A glutamate wedged between two isoleucines marked the centre of this site, on a strand of the UPF0102 protein DBX45_01420 from an Oscillospiraceae bacterium. The binder was a 79-residue minibinder. Every structure and binding outcome described here was predicted by computation, and none came from an assay.

Target sequence: MKDKAAEFITPEEQAKHKRAVGADGETAACELLGKKGYEITARNYRAGRGEIDIIARSERHIVFVEVKTRTAGTLIQGAAAVDRGKRRSIIACARQYLDTHQLDLYPRFDVIEVYTQDGSVIEINHIENAFDGRGRPTV

Starting binder: MFVLYHDSNDKVNYELYYQLIDYVAEFIKENEGKGDPRLKEIKEILKRLLEAVKRKDPRARKIARELLVKEVEFVKAHQ

Here is the predicted structure of the unmutated complex.
Amino acid sequence: MKDKAAEFITPEEQAKHKRAVGADGETAACELLGKKGYEITARNYRAGRGEIDIIARSERHIVFVEVKTRTAGTLIQGAAAVDRGKRRSIIACARQYLDTHQLDLYPRFDVIEVYTQDGSVIEINHIENAFDGRGRPTV
Amino acid sequence: MFVLYHDSNDKVNYELYYQLIDYVAEFIKENEGKGDPRLKEIKEILKRLLEAVKRKDPRARKIARELLVKEVEFVKAHQ
């Protein structure tokens, strides 16, 4: 199902999308989620000492998304694991969101990596279910 | 600009890599008349990407990123 959205992105849509997402990594991530059928319910949600970059929903999930932006041409390489303290902060913040919104949806924690070069987004990697609600990495 | 989308939890979508290959091949044709030696480098990376995709080599992702970096650098140099 998820590959259907990616498989239906034509070269023409790729050109239109790149013009629309040249702004920043969070905007690019929101547009990707929208094309995958998610509804964005909040951006930069803050509760307690935590912050969640994007909150999105589908028919079955409420998804808490961390966006990590990287310059593609740097020497910095490797998987962008969310460190343990950050994962705990996101989970605590998500629990406060869930307490105040009374949703009948399954929570999921995602990471979206955004690679830029000279201010242009060139690659986006969506890591669904990057860690669980106990903060344990799943990848 | 071409943006490469993938989901790390799903099967590799090799059709996206072939779309990128076609896009860059057209980019090279459109810019051949500029006589810029950077096009030779882009052509070499494109060949590497095509071979990696044909073999389903997991390094295709890194090569595709390298290719897009070089295209962006080329575009910026000619603005």

The glutamate was the target's E123. Binder residues L4, H6 and S8 formed backbone hydrogen bonds with the target's I122, I124 and H126, pairing strand with strand. The binder's third helix lay alongside, where R61 and R65 formed salt bridges with E123. Each mutant was made from the running best and compared with it, and all swaps were in the binder.

## Mutant 1: F2Q and D10N

F2, in the binder's opening loop, only grazed the target's I122, and D10 had no lasting contact. Predicted affinity fell sharply. The mutant could not be placed reliably, so no new contacts could be read and neither swap could be singled out.

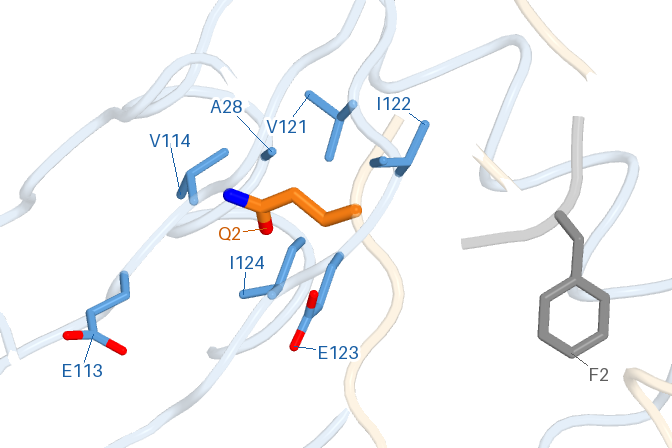
F2Q is overlaid on the earlier design's pose near target V121, I122 and E123, with the old side chain gray, the new one orange and target residues blue. Only one of the repeated predictions is pictured each time, with dashes for its possible hydrogen bonds; the description keeps to bonds found in a majority of the models.

## Mutant 2: D7E and V69L

D7 formed a salt bridge with the target's K36 while lying near the like-charged E128. V69, in the third helix, rested against the target's A72 and Q117. The mutant underperformed in silico.

E7 kept both the bridge and the like-charged neighbour, and L69 traded A72 for I122. Binder N9 lost its hydrogen bond to the E128 backbone, and R65 came away from the target's A72 and Y115. Either larger side chain may have displaced its neighbours.

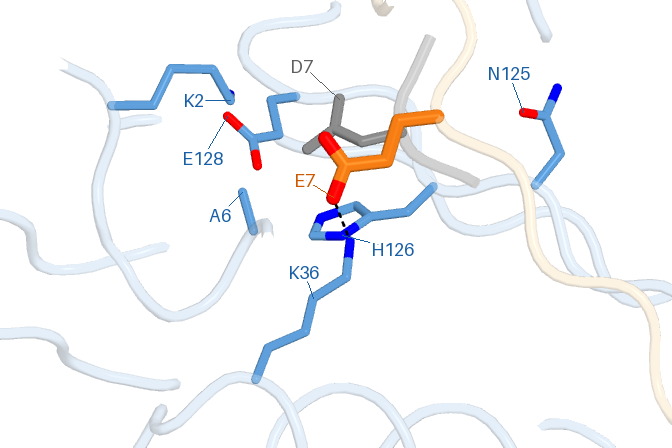
D7E is shown with target K36, H126 and E128.

## Mutant 3: D7Y and R61S

D7 paired with the target's K36, while R61 bridged to its E113 and E123 and lay against N125. This mutant was predicted to bind far worse. No dependable complex emerged. Both swaps removed charges that had complemented the target, a plausible cause, though their shares could not be separated.

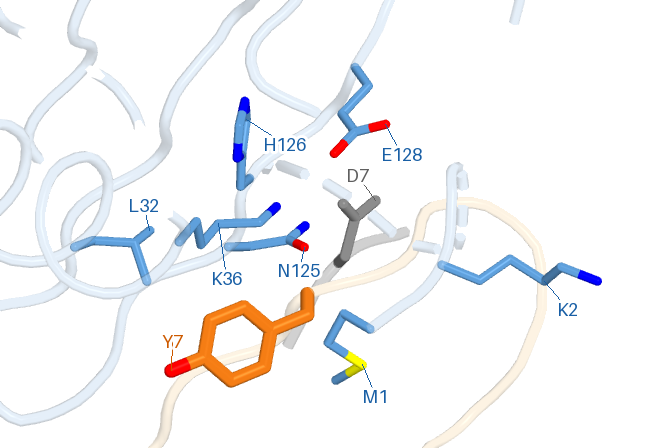
D7Y is shown with target L32, K36 and E128.

## Mutant 4: F2L and L16F

F2 brushed the target's I122, and L16, in the first helix, brushed its Q14. A large drop in predicted affinity followed, and the binder's placement became uncertain. Such faint contacts did not explain the loss; either residue may have helped shape the binder itself.

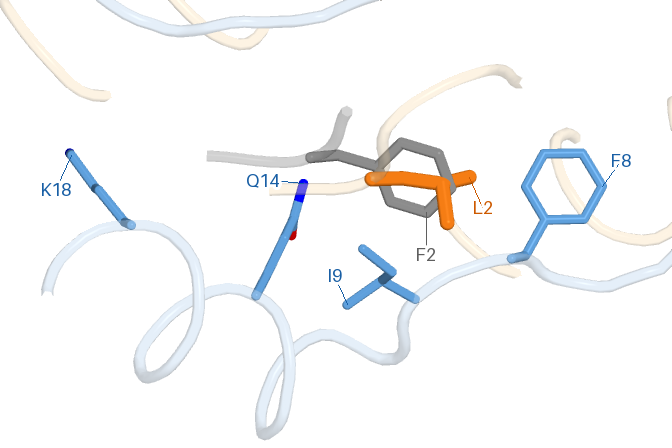
F2L is shown with target F8, I9, Q14 and K18.

## Mutant 5: D10N and Q19M

D10 made no regular contact, and Q19, in the first helix, just reached the target's P11. Predicted affinity was essentially unchanged, and neither swap was kept.

M19 settled against P11, N10 stayed clear of the target, and binder N9 lost its bond to the E128 backbone. Since D10N was tolerated here, F2Q became the likelier cause of the first mutant's loss.

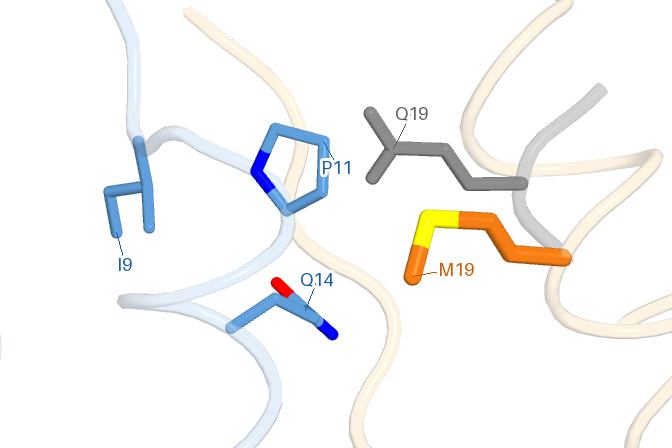
Q19M is shown with target I9, P11 and Q14.

## Mutant 6: F2Y and V3A

F2 skimmed the target's I122, while V3 nestled against its K18, V121 and I124. The pair underperformed badly in silico, yielding no trustworthy arrangement. Alanine probably filled less of that largely hydrophobic patch, but the added hydroxyl at position 2 could also have been responsible.

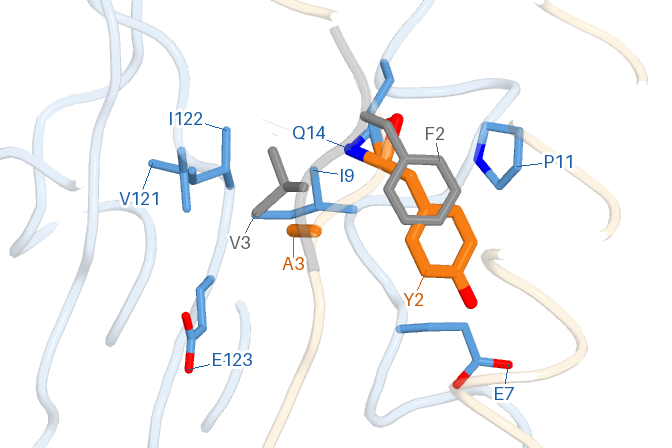
V3A and F2Y are shown with target V121, I122 and E123.

## Mutant 7: S8N and E73Q

S8, just past the binder's strand, bonded backbone to backbone with the target's H126 and touched I127. E73, in the third helix, lightly met the target's Q117 and D118. Predicted affinity rose, and both swaps entered the running best.

N8 kept serine's contacts and added a hydrogen bond to the E128 backbone, while N9 lost its own. Q73 remained peripheral but no longer carried a negative charge near D118. Either effect could have helped. The pose also shifted: binder V72 gained the target's S120, R65 left Y115, and V69 left A72.

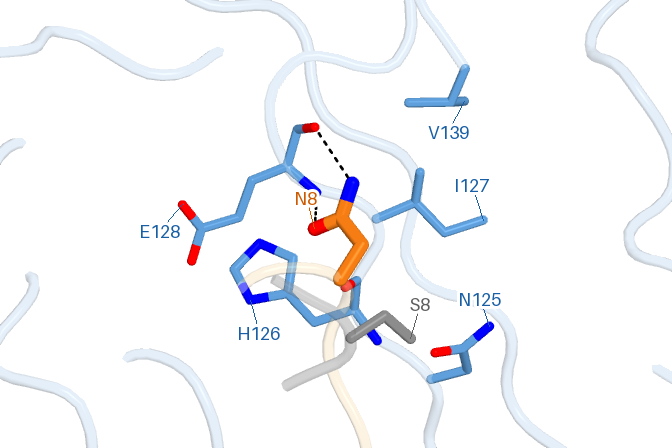
S8N is shown with target H126, I127 and E128.

## Mutant 8: M1N and Y5F

In the new running best, M1 lay against the target's V21, and Y5, in the strand, against its L32. Binding was predicted to be much worse, with no credible complex to inspect. A polar residue at the tip or the loss of tyrosine's hydroxyl might have been responsible, although that hydroxyl had shown no hydrogen bond to the target.

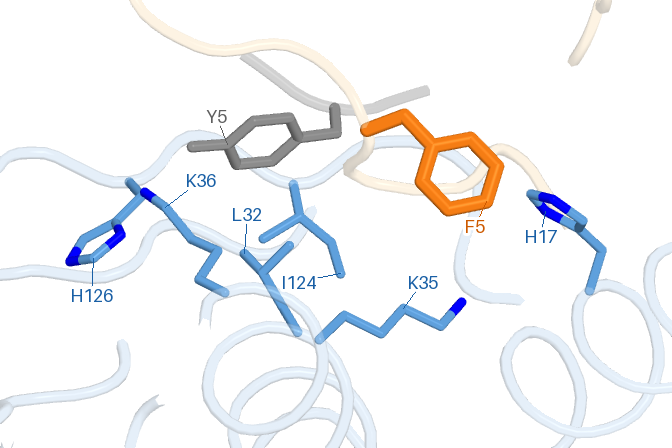
Y5F is overlaid on the earlier design's pose near target L32, K36 and I124.

## Mutant 9: N8Q and R61K

N8 bonded to the backbones of the target's H126 and E128 and touched I127. R61 formed a salt bridge with the target's E123. Predicted affinity fell.

In a shifted pose, Q8 kept the H126 bond and bonded to E128, but lost the E128 backbone and I127. K61 scarcely reached E123. Binder D7 left H126, while V69 regained the target's A72. Glutamine may have been too long, and lysine may have lacked arginine's reach and broad charged head.

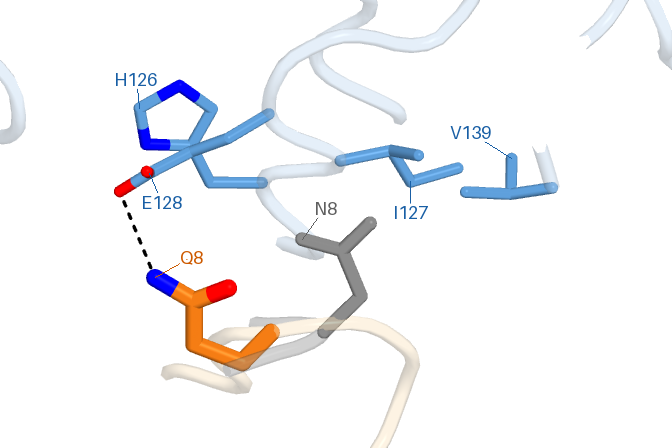
N8Q is shown with target H126, I127 and E128.

## Mutant 10: F2H and H6F

F2 grazed the target's V121 and I122. H6 hydrogen-bonded to its E123, lay against E123 and N125, and paired with the I124 and H126 backbones. The mutant was predicted to bind worse.

The pose moved, and H2 brushed only I122. F6 kept the packing and backbone bonds but could not hydrogen-bond to E123. Either that lost bond or another departure from F2 could have accounted for the decline.

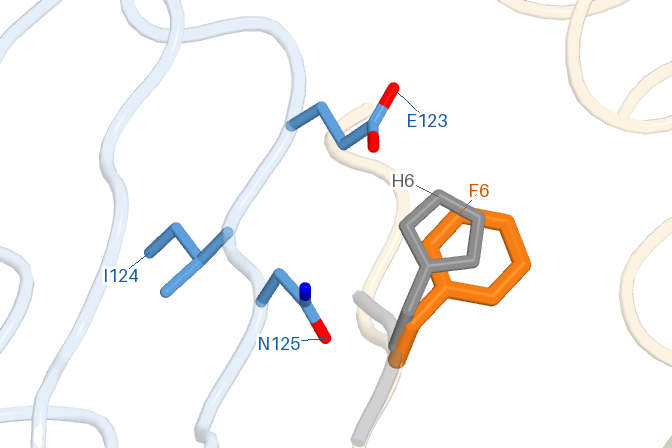
H6F is shown with target E123, I124 and N125.

## Mutant 11: L4Q and Q19Y

L4 paired with the backbones of the target's I122 and I124 and leaned on E123, whereas Q19 had no consistent contact. Predicted affinity dropped steeply, and no well-defined complex formed. Position 19 had accepted methionine, so suspicion fell on the polar swap within the strand, although tyrosine's bulk was not ruled out.

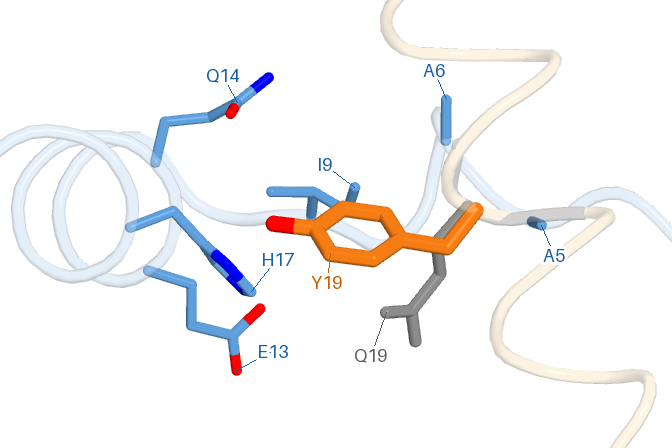
Q19Y is overlaid on the earlier design's pose near target I9, E13, Q14 and H17.

## Mutant 12: V3I and K62V

V3 sat against the target's V121, E123 and I124, and K62, in the third helix, had no stable contact. The mutant performed on a par with the running best in silico and was not kept. I3 touched the same residues, and V62 stayed off the interface. The patch apparently accepted a larger branched side chain without rewarding it.

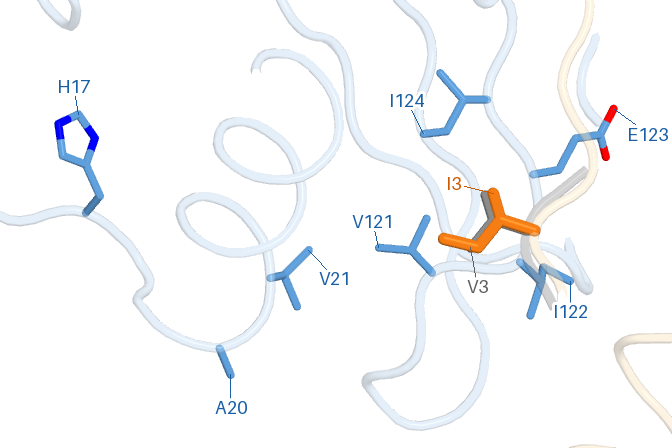
V3I is shown with target V121, E123 and I124.

## Mutant 13: L4G and E15D

L4 held the strand against the target's I122, E123 and I124, while E15, in the first helix, was not engaged. This pair was predicted to bind far worse and could not be positioned with any certainty. Glycine can form the same backbone bonds, but offers no side-chain packing and favors strands poorly. Aspartate may also have weakened the helix.

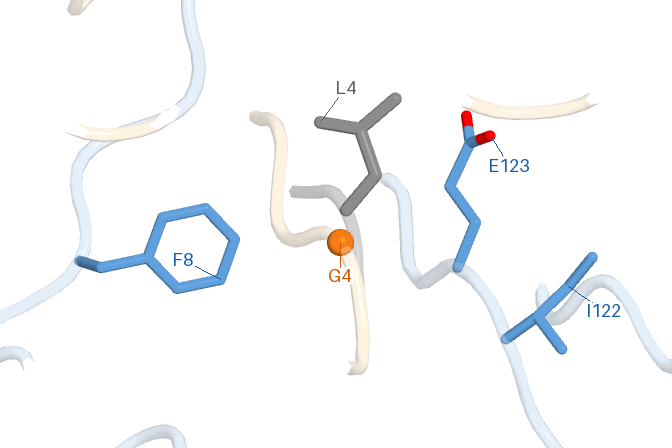
L4G is shown with target F8, I122 and E123.

## Mutant 14: L4D and D22E

L4 again bonded to the target's I122 and I124 and rested on E123. D22, in the first helix, made no persistent contact. The mutant underperformed by a wide margin in silico, leaving no reliable pose.

Aspartate would have put a negative charge beside E123. Yet glutamine and glycine had accompanied similar losses, so the simplest inference was that leucine's hydrophobic bulk mattered, though no swap there was tested alone.

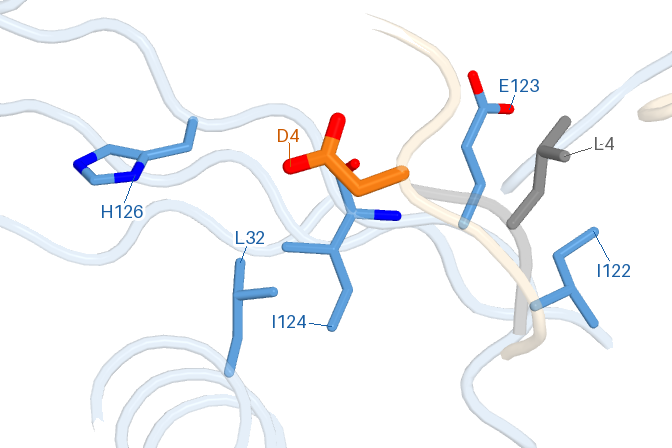
L4D is overlaid on the earlier design's pose near target I122, E123 and I124.

## Mutant 15: M1P and R48Q

M1 touched the target's V21, and R48, in the second helix, had no steady partner on the target. The mutant outperformed the running best in silico, and both swaps were carried forward.

P1 now lay against the target's K18, while Q48 remained uninvolved. Proline's rigid, nonpolar ring may have suited lysine's hydrocarbon stem better than a flexible or polar residue would, but an indirect benefit from R48Q could not be excluded.

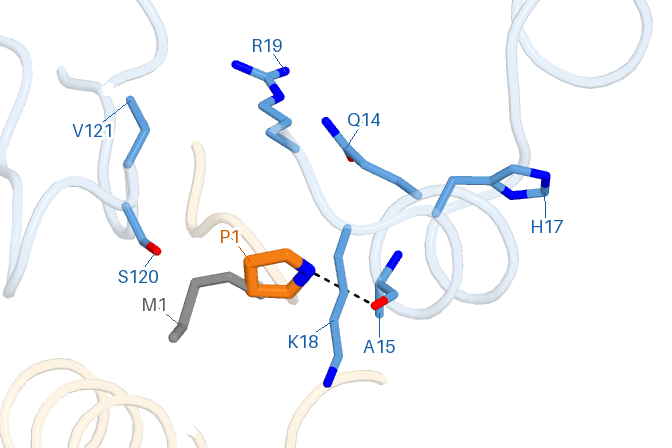
M1P is shown with target Q14, H17 and K18.

## Mutant 16: Y23P

Y23, in the first helix, had no sustained contact with the target. With this single swap, predicted affinity fell. P23 made no contact either, and binder Q73 even gained packing against the target's Q117. Proline lacks the backbone hydrogen a helix needs, so the cost probably arose within the binder's fold.

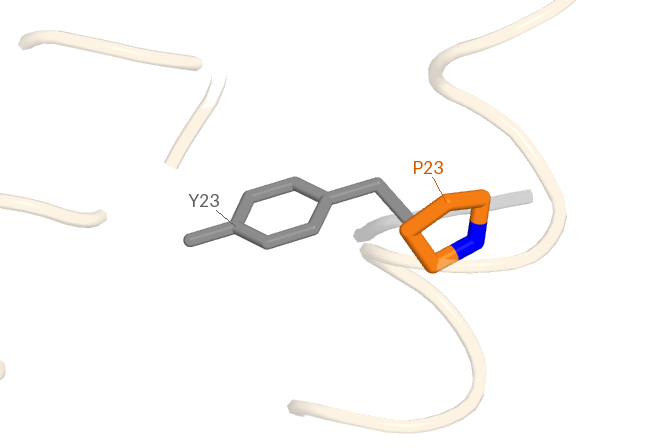
Y23P is shown with the old binder overlaid on the new pose and no target residue near enough to draw.

## Mutant 17: H6F

H6 hydrogen-bonded to the target's E123, rested against it, and paired with the I124 and H126 backbones. The mutant was predicted to bind better and became the running best.

F6 kept the backbone bonds and covered both E123 and N125, while binder N8 lost some packing against E128. The nonpolar ring's fit apparently outweighed the lost hydrogen bond. This also pointed to F2H as the liability in mutant 10, although the background had since changed.

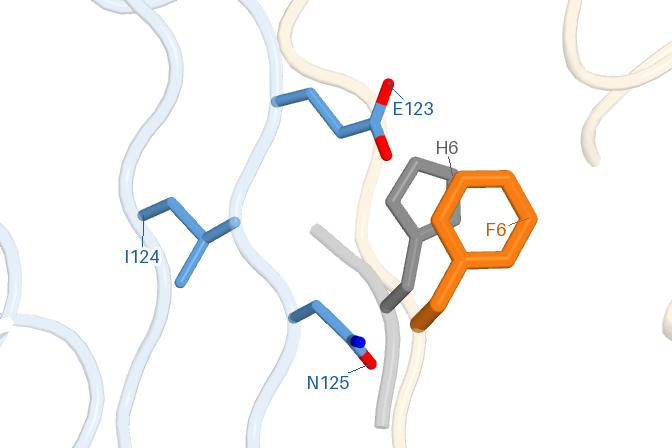
H6F is shown with target E123, I124 and N125.

## Mutant 18: L68F

L68, in the third helix, lay against the target's I122. Predicted affinity fell a long way, and the swap was dropped. F68 still touched I122, and binder N8 regained its packing against E128, so the contacts did not explain the loss. The rigid ring may have been too bulky where helix and strand met.

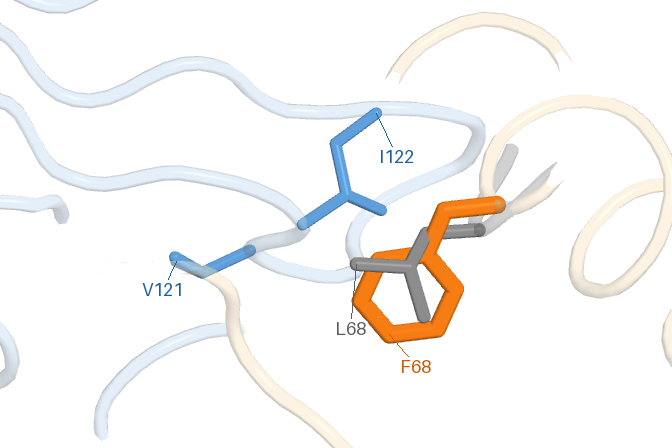
L68F is shown with target V121 and I122.

## The final design

Mutant 17 was the best overall. It carried M1P, H6F, S8N, R48Q and E73Q, had a confidently modelled interface, and was predicted to bind far better than the starting binder.

Final binder: PFVLYFDNNDKVNYELYYQLIDYVAEFIKENEGKGDPRLKEIKEILKQLLEAVKRKDPRARKIARELLVKEVQFVKAHQ

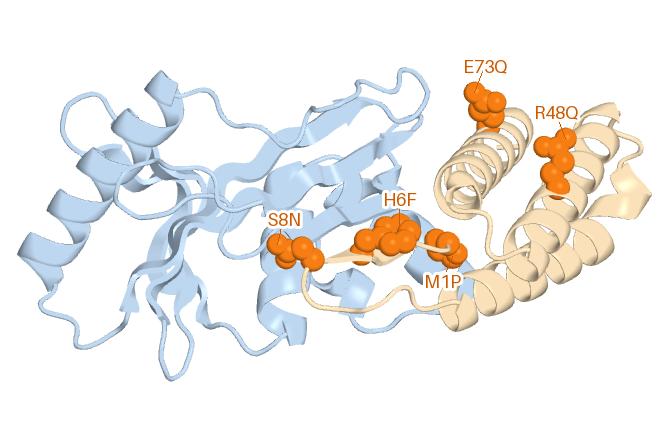
The whole final complex is shown with the target pale blue, the binder pale orange and the side chains that differ from the start as orange spheres.

## What this target wanted

The predictions favored a binder strand paired with the target's I122 to H126 and dressed with nonpolar side chains: valine or isoleucine at 3 against V121 and I124, leucine at 4, Y5 against L32, and phenylalanine at 6 over E123 and N125. Only F6 was shown to help on its own. P1 suited the target's K18, and F2 seemed worth keeping despite its faint contact.

At the strand's far end, they favored short polar residues, with D7 meeting the target's K36 and N8 reaching the E128 backbone. From the third helix, R61 and R65 bridged to the target's E123, L68 fitted I122, and V69, V72 and a neutral Q73 lay against Q117.

The predictions argued most directly against an aromatic ring at 68 and proline at 23 in the first helix. On the weaker evidence of paired swaps, they also disfavored replacing F2, Y5 or R61, shrinking V3, putting glycine or a polar residue at 4, and enlarging the side chains at 7, 8 or 69 beyond those of the final design.